Client: My target is a recombinase family protein from Pseudomonas, possibly a single domain of it.

Target sequence: MATYGYVLLSNNLDSNFLQLRDIGKPDRWFLEKASSRSISILKRPKFLEVRKALGRGDTFVVGATDLLSTNPKELLQALQSLRRKGVTVVVARAPFTLASTHGKAYMALLRAVVAMQVRLQRLQW

Starting nanobody: QLQLVESGGGLVQAGGSMRLSCAASRNFSGASFGWHRQAPGKQRELVAKISRSSSSAADSVKGRFTISRDNTKNTVYLQMNSLKVEDTAVYYCAAINEGELGVYWGQGTQVTVSS

A model of the two together, with the target as the first chain:
Amino acid sequence: MATYGYVLLSNNLDSNFLQLRDIGKPDRWFLEKASSRSISILKRPKFLEVRKALGRGDTFVVGATDLLSTNPKELLQALQSLRRKGVTVVVARAPFTLASTHGKAYMALLRAVVAMQVRLQRLQW
Amino acid sequence: QLQLVESGGGLVQAGGSMRLSCAASRNFSGASFGWHRQAPGKQRELVAKISRSSSSAADSVKGRFTISRDNTKNTVYLQMNSLKVEDTAVYYCAAINEGELGVYWGQGTQVTVSS
């Protein structure tokens, strides 16, 4: 059982060191380069690397969910892919885990937002 | 395994000065560093940060704390002047090396400011 910390680096040192404070002392760090910010989370090299390294019973820690994605559909896909591997997901700044009462409510809200986005796109076409 | 070792902490009277050191076990010229502190019962806070190109201190300690680095010694310093009792905390050094994509924390050094 291992704890893996995921950091999305930026040119803003405050953001970088805040993420370190939030995540604490995981067993391994995965640092996504600032240039990957513009790439879908599902294609980011370090996210793919950490997801491959994570196994059942391991823990994934990130400071806030917007460090993974600000696109609700992509965020939902990323979080679900970790859950399907049996990984505990911790959002450290809040804090909560996805399995907690708060985390379940968060996921339900995220699913509802995604469903609304899909409906709105269909109405435009 | 890169390690960070903090030193220079101890007891100091209010109004006094103290310099903390954070020594890296190997060359970290491309890394950025942050000094954090944690007072009893409080959240850890960032008090100063430094990169190759810039440095700054948090508003709570602005004008009193200065961060600097000596790349030839792989050491980062935190100069603390006009110390107040509320500066009492464990001070931690952290480093981010973007080239090696690594993060490192020190074990901390206690600073106690007496009135």
């Amino acid at each position: 059982m291992a704890t893996y910390g995921y950091v999305l680096l930026s040119n803003n040192l405050d953001s970088n060191f805040l993420q370190l404070r939030d995540i604490g002392k995981p067993d391994r760090w995965f640092l996504e380069k600032a240039s990957s910010r513009s790439i879908s989370i599902l294609k980011r090299p370090k996210f793919l690397e950490v997801r491959k390294a994570l196994g059942r019973g391991d823990t994934f820690v990130v400071g806030a969910t917007d460090l993974l994605s600000t696109n609700p559909k992509e965020l939902l896909q990323a979080l679900q892919s970790l859950r399907r591997k049996g990984v505990t997901v911790v959002v450290a700044r809040a804090p909560f885990t996805l399995a907690s009462t708060h985390g379940k409510a968060y996921m339900a809200l995220l699913r509802a937002v995604v469903a609304m986005q899909v409906r709105l796109q269909r109405l435009q076409w | 395994q890169l390690q960070l070792v903090e030193s220079g902490g101890g007891l100091v009277q209010a109004g006094g000065s103290m310099r903390l050191s954070c020594a890296a076990s190997r060359n970290f010229s491309g890394a950025s560093f942050g000094w954090h502190r944690q007072a009893p019962g409080k959240q850890r806070e960032l008090v100063a940060k430094i990169s190759r190109s810039s440095s700054s201190a948090a508003d709570s300690v602005k004008g009193r704390f200065t961060i600097s680095r000596d790349n030839t010694k792989n050491t980062v310093y935190l100069q603390m002047n006009s110390l107040k009792v509320e500066d009492t905390a464990v001070y931690y050094c952290a480093a981010i090396n973007e080239g090696e994509l690594g993060v490192y924390w020190g074990q901390g050094t206690q600073v106690t400011v007496s009135s």

Where does the nanobody sit?

Consultant: Every structure and binding outcome here comes from prediction, and none from measurement. Numbering is sequential along each chain, with no antibody scheme. The site includes a helix bearing target L13, D14, N16, F17 and L20, a strand bearing W29 and L31, and nearby loops. Binder S32, H36, L46, K49, A94 and I96 gather around target F17, and binder K49 forms a salt bridge with target D14. CDR3 covers the strand, while framework W105 meets target L20, G24 and K25.

Client: Can I order S51D without worrying about losing binding?

Consultant: Yes, predicted binding holds steady. The CDR2 serine only grazes target L13, and aspartate rests against it more fully. A charged group has little to offer a leucine, which may be why the closer contact brings no gain. The starting sequence remains the working design.

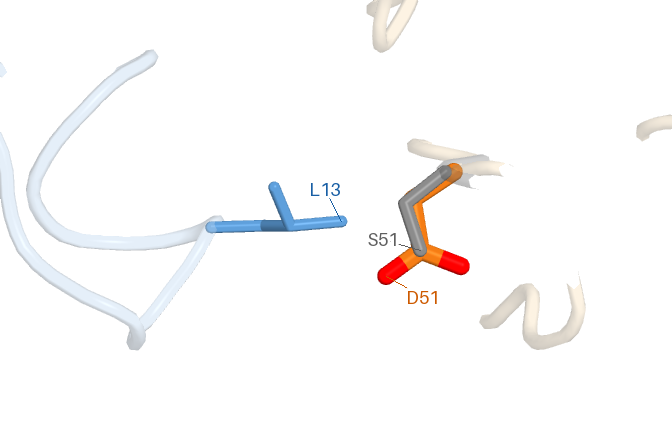
S51D beside target L13, with the old side chain in gray, the new one in orange and the target's residues in blue. These views use one predicted model apiece and draw its polar contacts as dashes; some don't hold up in repeat predictions, and the text doesn't count them.

Client: Does G34Q weaken binding?

Consultant: Yes, it is predicted to weaken it greatly. This CDR1 glycine lies just at the edge of target F17. With glutamine, the nanobody has no reliable placement, so there are no new contacts to interpret. A long polar side chain may simply not fit beside the ring.

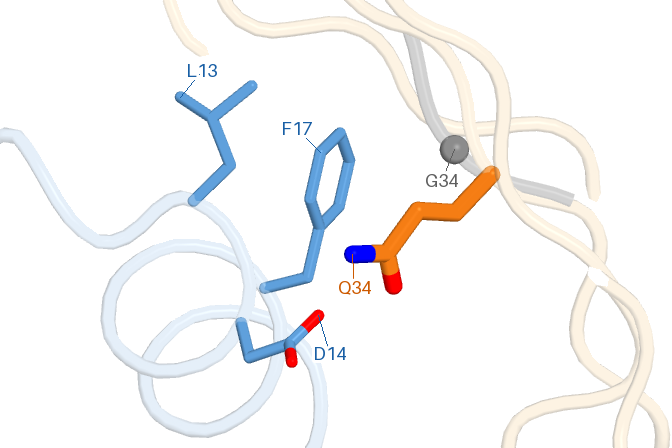
G34Q with target L13, D14 and F17.

Client: Does S51T make the nanobody less effective at binding?

Consultant: Yes, far less effective in the prediction. Threonine adds a methyl group and turns a light touch on target L13 into fuller contact. Aspartate makes that contact without penalty, so the contacts don't explain this drop.

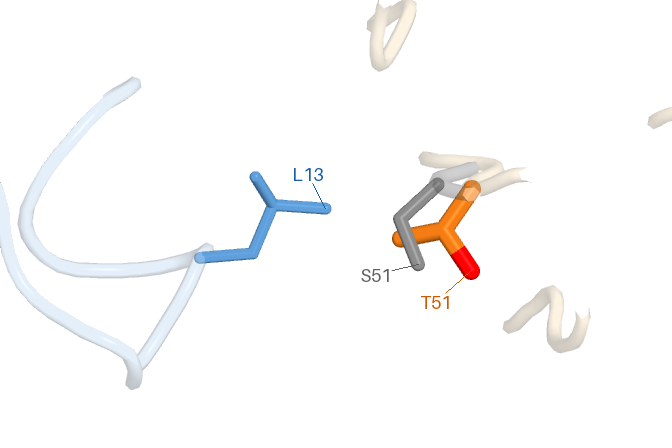
S51T beside target L13.

Client: Can I order V103F without risking binding?

Consultant: No, binding is expected to drop. The CDR3 valine sits against target L20, W29 and L31. Phenylalanine keeps these and reaches target V7 and L9 too. Elsewhere, binder S32 gains target L13, and binder A94 takes over from I96 in touching target L20. The ring suits this hydrophobic patch chemically, but its bulk may shift how the loop sits.

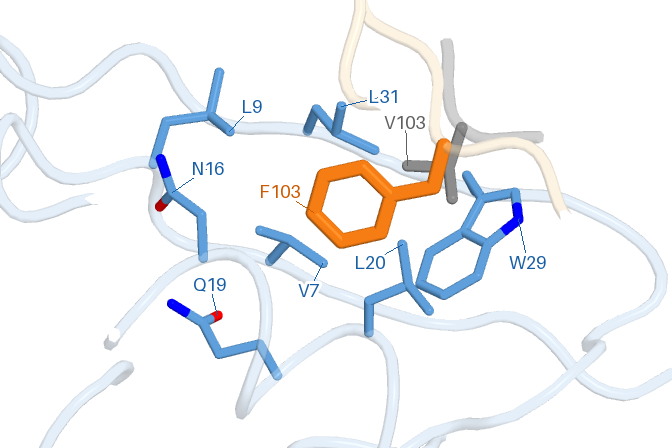
V103F among target V7, L9, L20, W29 and L31.

Client: Does S32W weaken binding?

Consultant: Yes, predicted binding falls sharply. Serine in this CDR1 position touches target F17, and tryptophan touches both F17 and L13. The wider contact doesn't account for the loss, though so large a ring may be hard to accommodate against the helix.

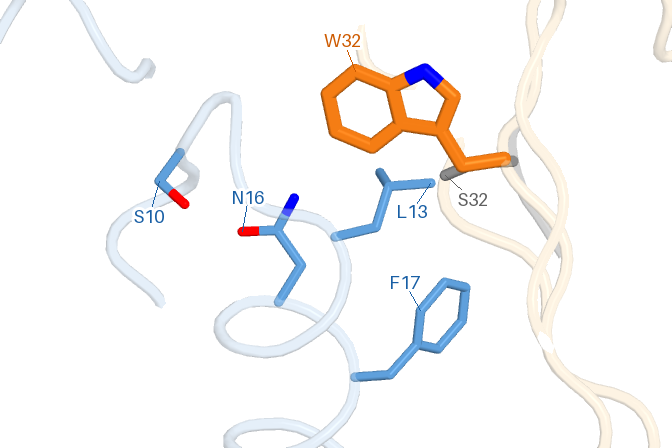
S32W with target S10, L13, N16 and F17.

Client: Does G34V render the binder less effective?

Consultant: Yes, it is modelled as less effective. Valine engages target F17 more than glycine does, but binder H36 moves from F17 to target R21, whose backbone also gains a hydrogen bond from binder R44. Binder K49 stops packing against target L13 and D14. The added side chain seems to displace a better arrangement.

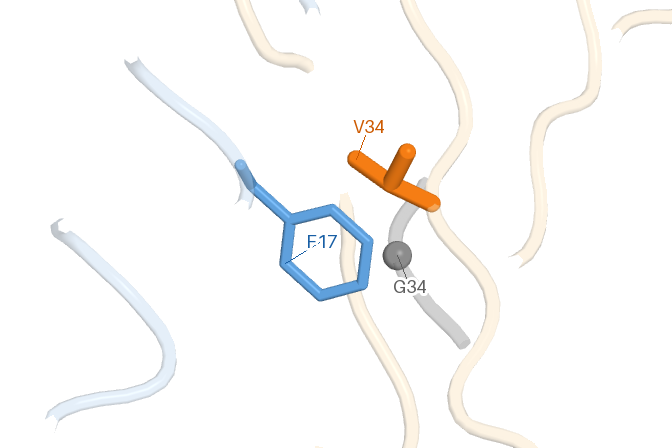
G34V beside target F17.

Client: Is I96N safe to order as far as binding goes?

Consultant: No, expect a large loss. The CDR3 isoleucine lies across target N16, F17 and L20, and with asparagine the complex can't be placed with confidence. Asparagine is similar in size but polar, which suggests that this position needs a hydrophobic surface.

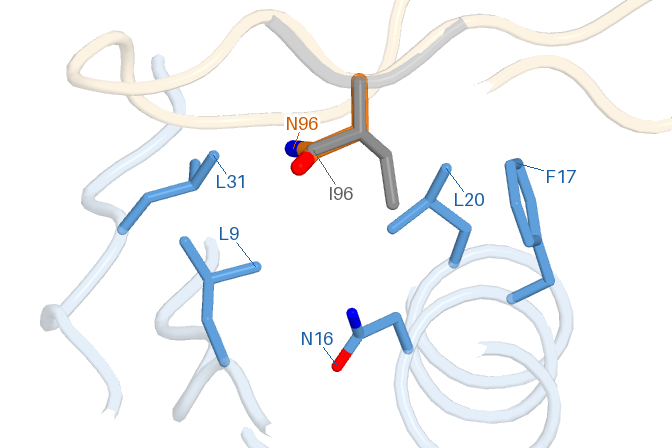
I96N laid onto the earlier design's pose, with target L9, N16, F17, L20 and L31.

Client: Does A94I weaken binding?

Consultant: No, computed binding looks unaffected. Both side chains contact target F17 from CDR3. Binder H36 trades F17 for target L20 and R21, binder R44 hydrogen-bonds to the R21 backbone, and binder W105 loses L20. The gains and losses may cancel, and the working design keeps alanine.

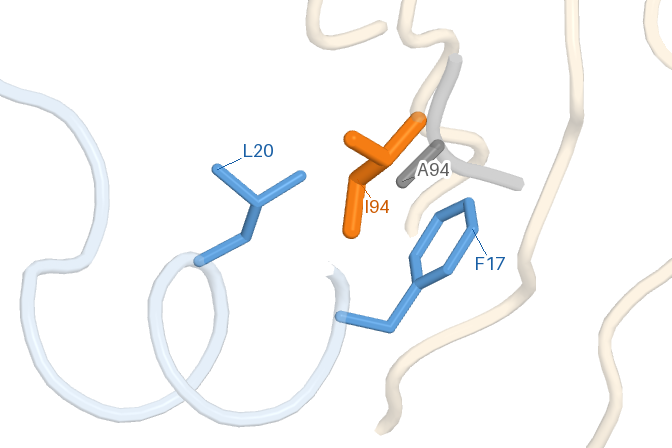
A94I with target F17 and L20.

Client: Does G102E leave the nanobody less effective at binding?

Consultant: No, it is predicted to be more effective. Glutamate, like glycine, only brushes target L31, but binder H36 gains a hydrogen bond to the backbone of target F17. The benefit may be indirect, since replacing a flexible glycine can restrict the shape of a loop such as CDR3. G102E joins the working design.

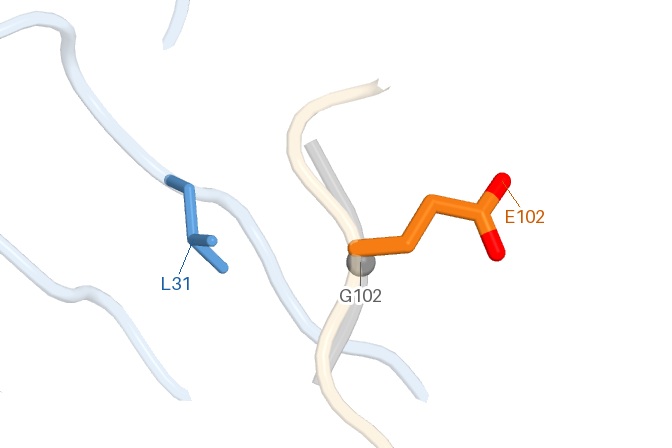
G102E beside target L31.

Client: Can I add G34I to that without losing binding?

Consultant: No, predicted binding drops. Isoleucine presses on target F17 and L20, where glycine hardly reaches F17. Binder H36 loses both its packing and its hydrogen bond with F17 and meets L20 instead. Binder R44 exchanges packing on target R21 for hydrogen bonds to the backbone of target R21 and D22. As with valine, the side chain appears to push H36 off the ring.

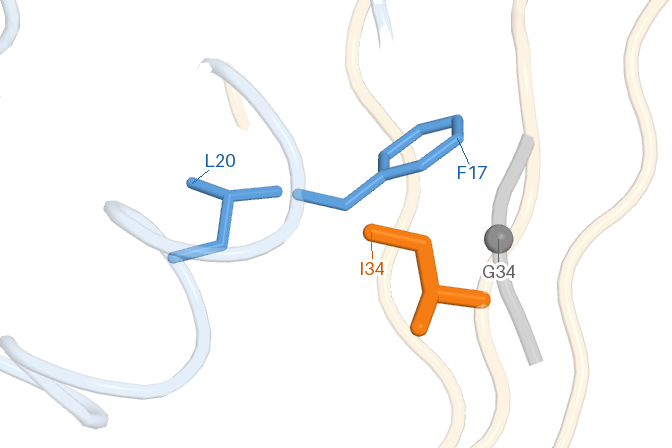
G34I with target F17 and L20.

Client: Does V103A weaken binding?

Consultant: No, it strengthens binding in the prediction. Alanine still reaches target L20, W29 and L31, and its backbone now hydrogen-bonds to W29. Binder S32 gains target L13 and binder Q43 gains target R21, although the hydrogen bond from binder H36 to target F17 goes. A smaller side chain plausibly lets the backbone approach the strand. The working design now carries G102E+V103A.

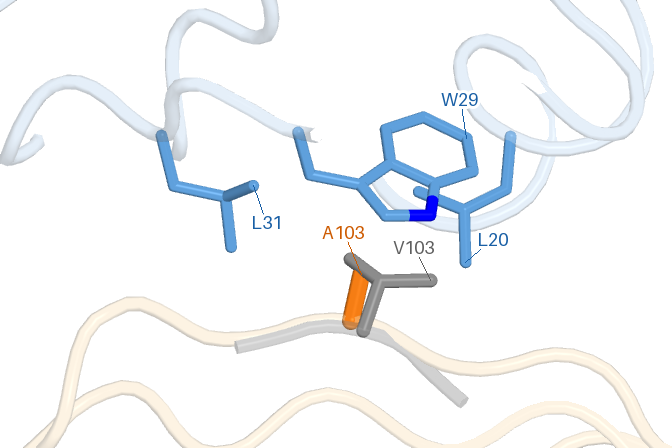
V103A with target L20, W29 and L31.

Client: Does A31F make the binder less effective?

Consultant: No, it is modelled as about equally effective. Neither side chain keeps a consistent contact with the target from this CDR1 position. A hydrogen bond appears between binder E98 and target N16, but without a clear benefit, so the substitution isn't kept.

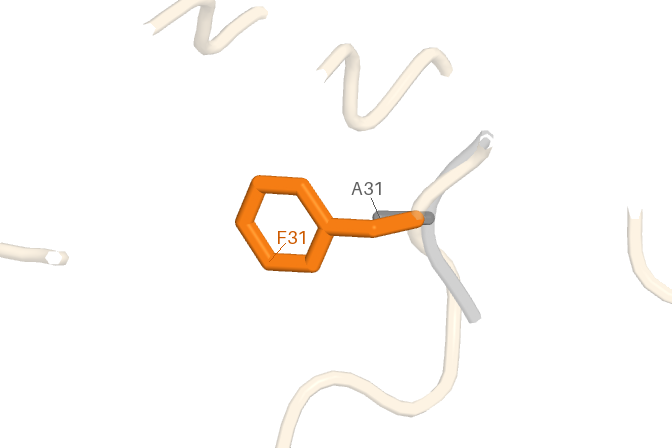
A31F, with no target residue close enough to be drawn.

Client: Can I order A103F and count on keeping binding?

Consultant: No, binding is expected to fall steeply. Phenylalanine touches target L20 and W29 but gives up alanine's contact with target L31 and the backbone hydrogen bond to W29. Binder Q43 also loses target R21. Alanine, valine and phenylalanine fare worse in order of size, supporting the idea that close approach matters here.

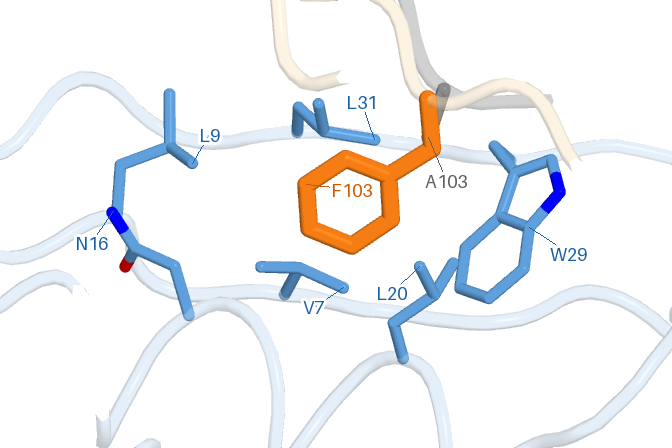
A103F among target V7, L9, N16, L20, W29 and L31.

Client: Does E98S weaken binding?

Consultant: No, predicted binding is about the same. The CDR3 glutamate leans on target L9, while the shorter serine scarcely reaches it, so that contact probably contributes little. The working design keeps E98.

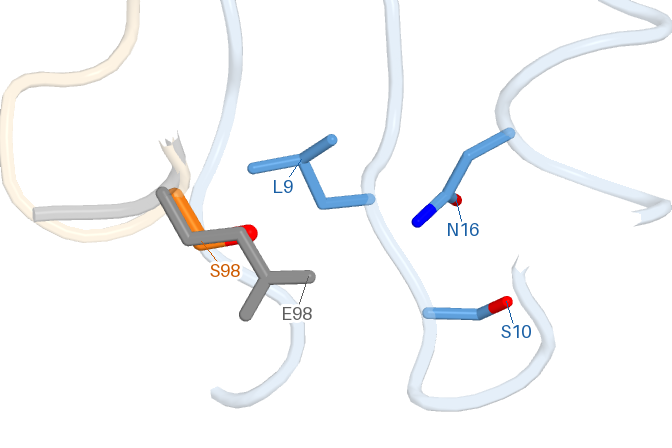
E98S with target L9, S10 and N16.

Client: Is the S53V variant less effective at binding?

Consultant: No, it is computed to be about as effective. Neither serine nor valine at this CDR2 position holds a contact with the target, so the added hydrophobic surface apparently has no partner. Serine stays.

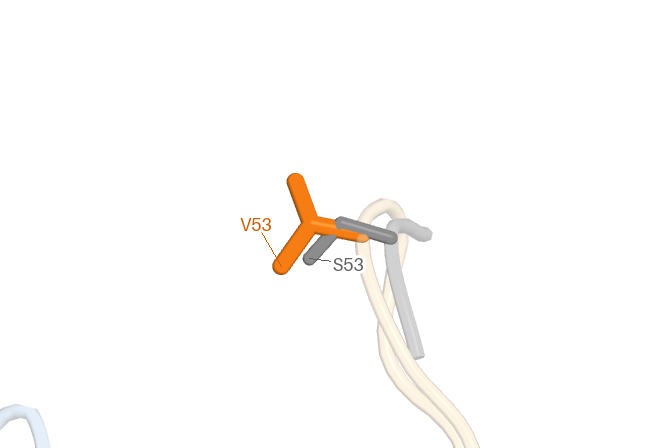
S53V, with no target residue near enough to show.

Client: Can I order S51T on the current working design without losing binding?

Consultant: Yes, here binding is expected to hold steady. Threonine only skims target L13, as serine does, and binder Q43 loses target R21. The same substitution is very costly in the starting sequence, so its effect may depend on the rest of the binder, though the contacts don't show why. It isn't carried forward.

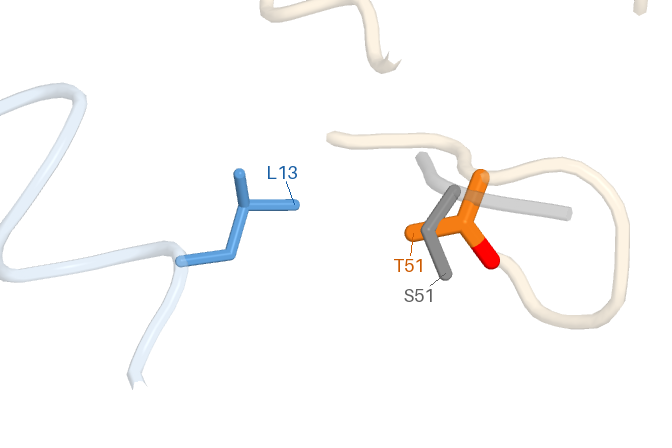
S51T beside target L13.

Client: Does E100A weaken binding?

Consultant: No, modelled binding looks unchanged. Although this position is in CDR3, neither residue has a lasting target contact, and the charge seems dispensable. The working design stays as it is.

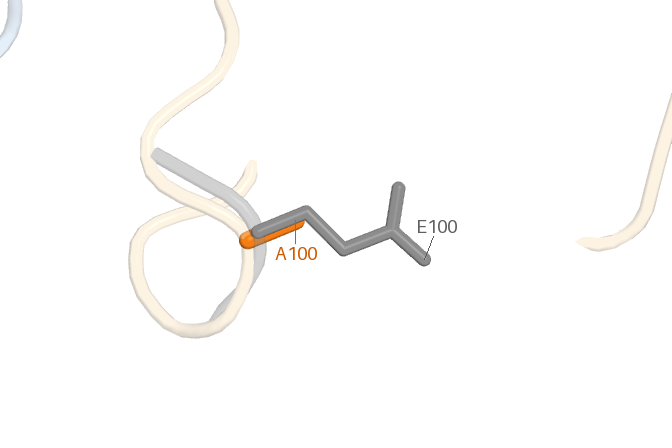
E100A, with no target residue within drawing distance.

Client: Does G34F render the nanobody less effective?

Consultant: Yes, much less effective, by prediction. Phenylalanine makes the contact with target F17 that glycine nearly lacks, but binder A94 loses F17, binder S32 loses target L13, and binder Q43 loses target R21. Binder W105 gains packing against target G24. The new ring probably props the surfaces apart around the helix.

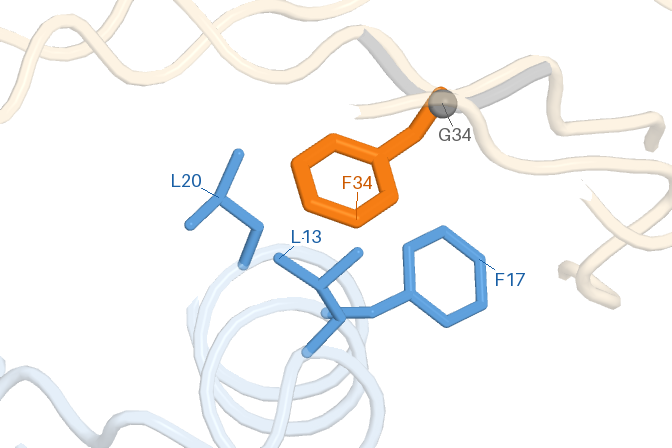
G34F with target L13, F17 and L20.

Client: Which design comes out best overall?

Consultant: G102E+V103A, which is predicted to bind far better than the starting nanobody and has a confidently modelled interface.

Its sequence is: QLQLVESGGGLVQAGGSMRLSCAASRNFSGASFGWHRQAPGKQRELVAKISRSSSSAADSVKGRFTISRDNTKNTVYLQMNSLKVEDTAVYYCAAINEGELEAYWGQGTQVTVSS

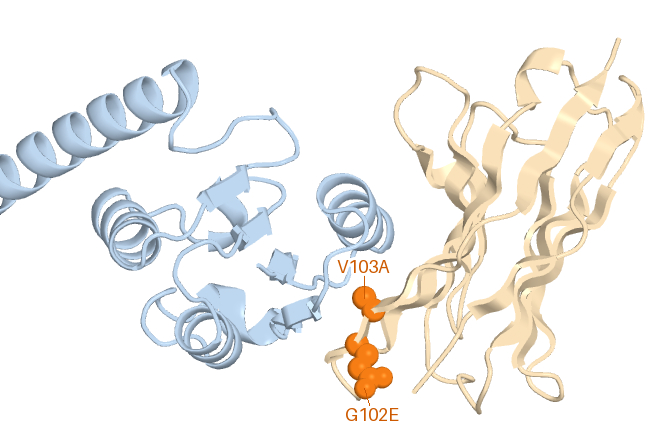
The whole final complex, with the target in pale blue, the binder in pale orange and the side chains changed by G102E+V103A as orange spheres.

Client: So what does this target want from a binder?

Consultant: The predictions favor a close, largely hydrophobic fit around target F17 and L20. Binder H36, L46, A94 and I96 surround F17, and I96 and W105 cover L20. Position 96 does far better with isoleucine than with polar asparagine. Position 34 is best left as glycine, apparently to leave room for the target's ring.

Along the target's strand, they favor alanine at binder position 103, which keeps the hydrophobic contacts and adds a backbone hydrogen bond to target W29. Next to it, glutamate is preferred over glycine at 102, and binder L101 lies against target L31 and K33.

Polar contacts complete the modelled interface: binder K49 pairs with target D14, binder Q43 with target R21, and binder W105 and G106 with target G24 and K25, respectively. No variant tests these directly. The substitutions at binder positions 31, 53, 94, 98 and 100 make little difference, while threonine at 51 is unreliable.

Avoid bulk at binder positions 32, 34 and 103. Larger side chains there often touch more of the target, yet predicted binding gets worse.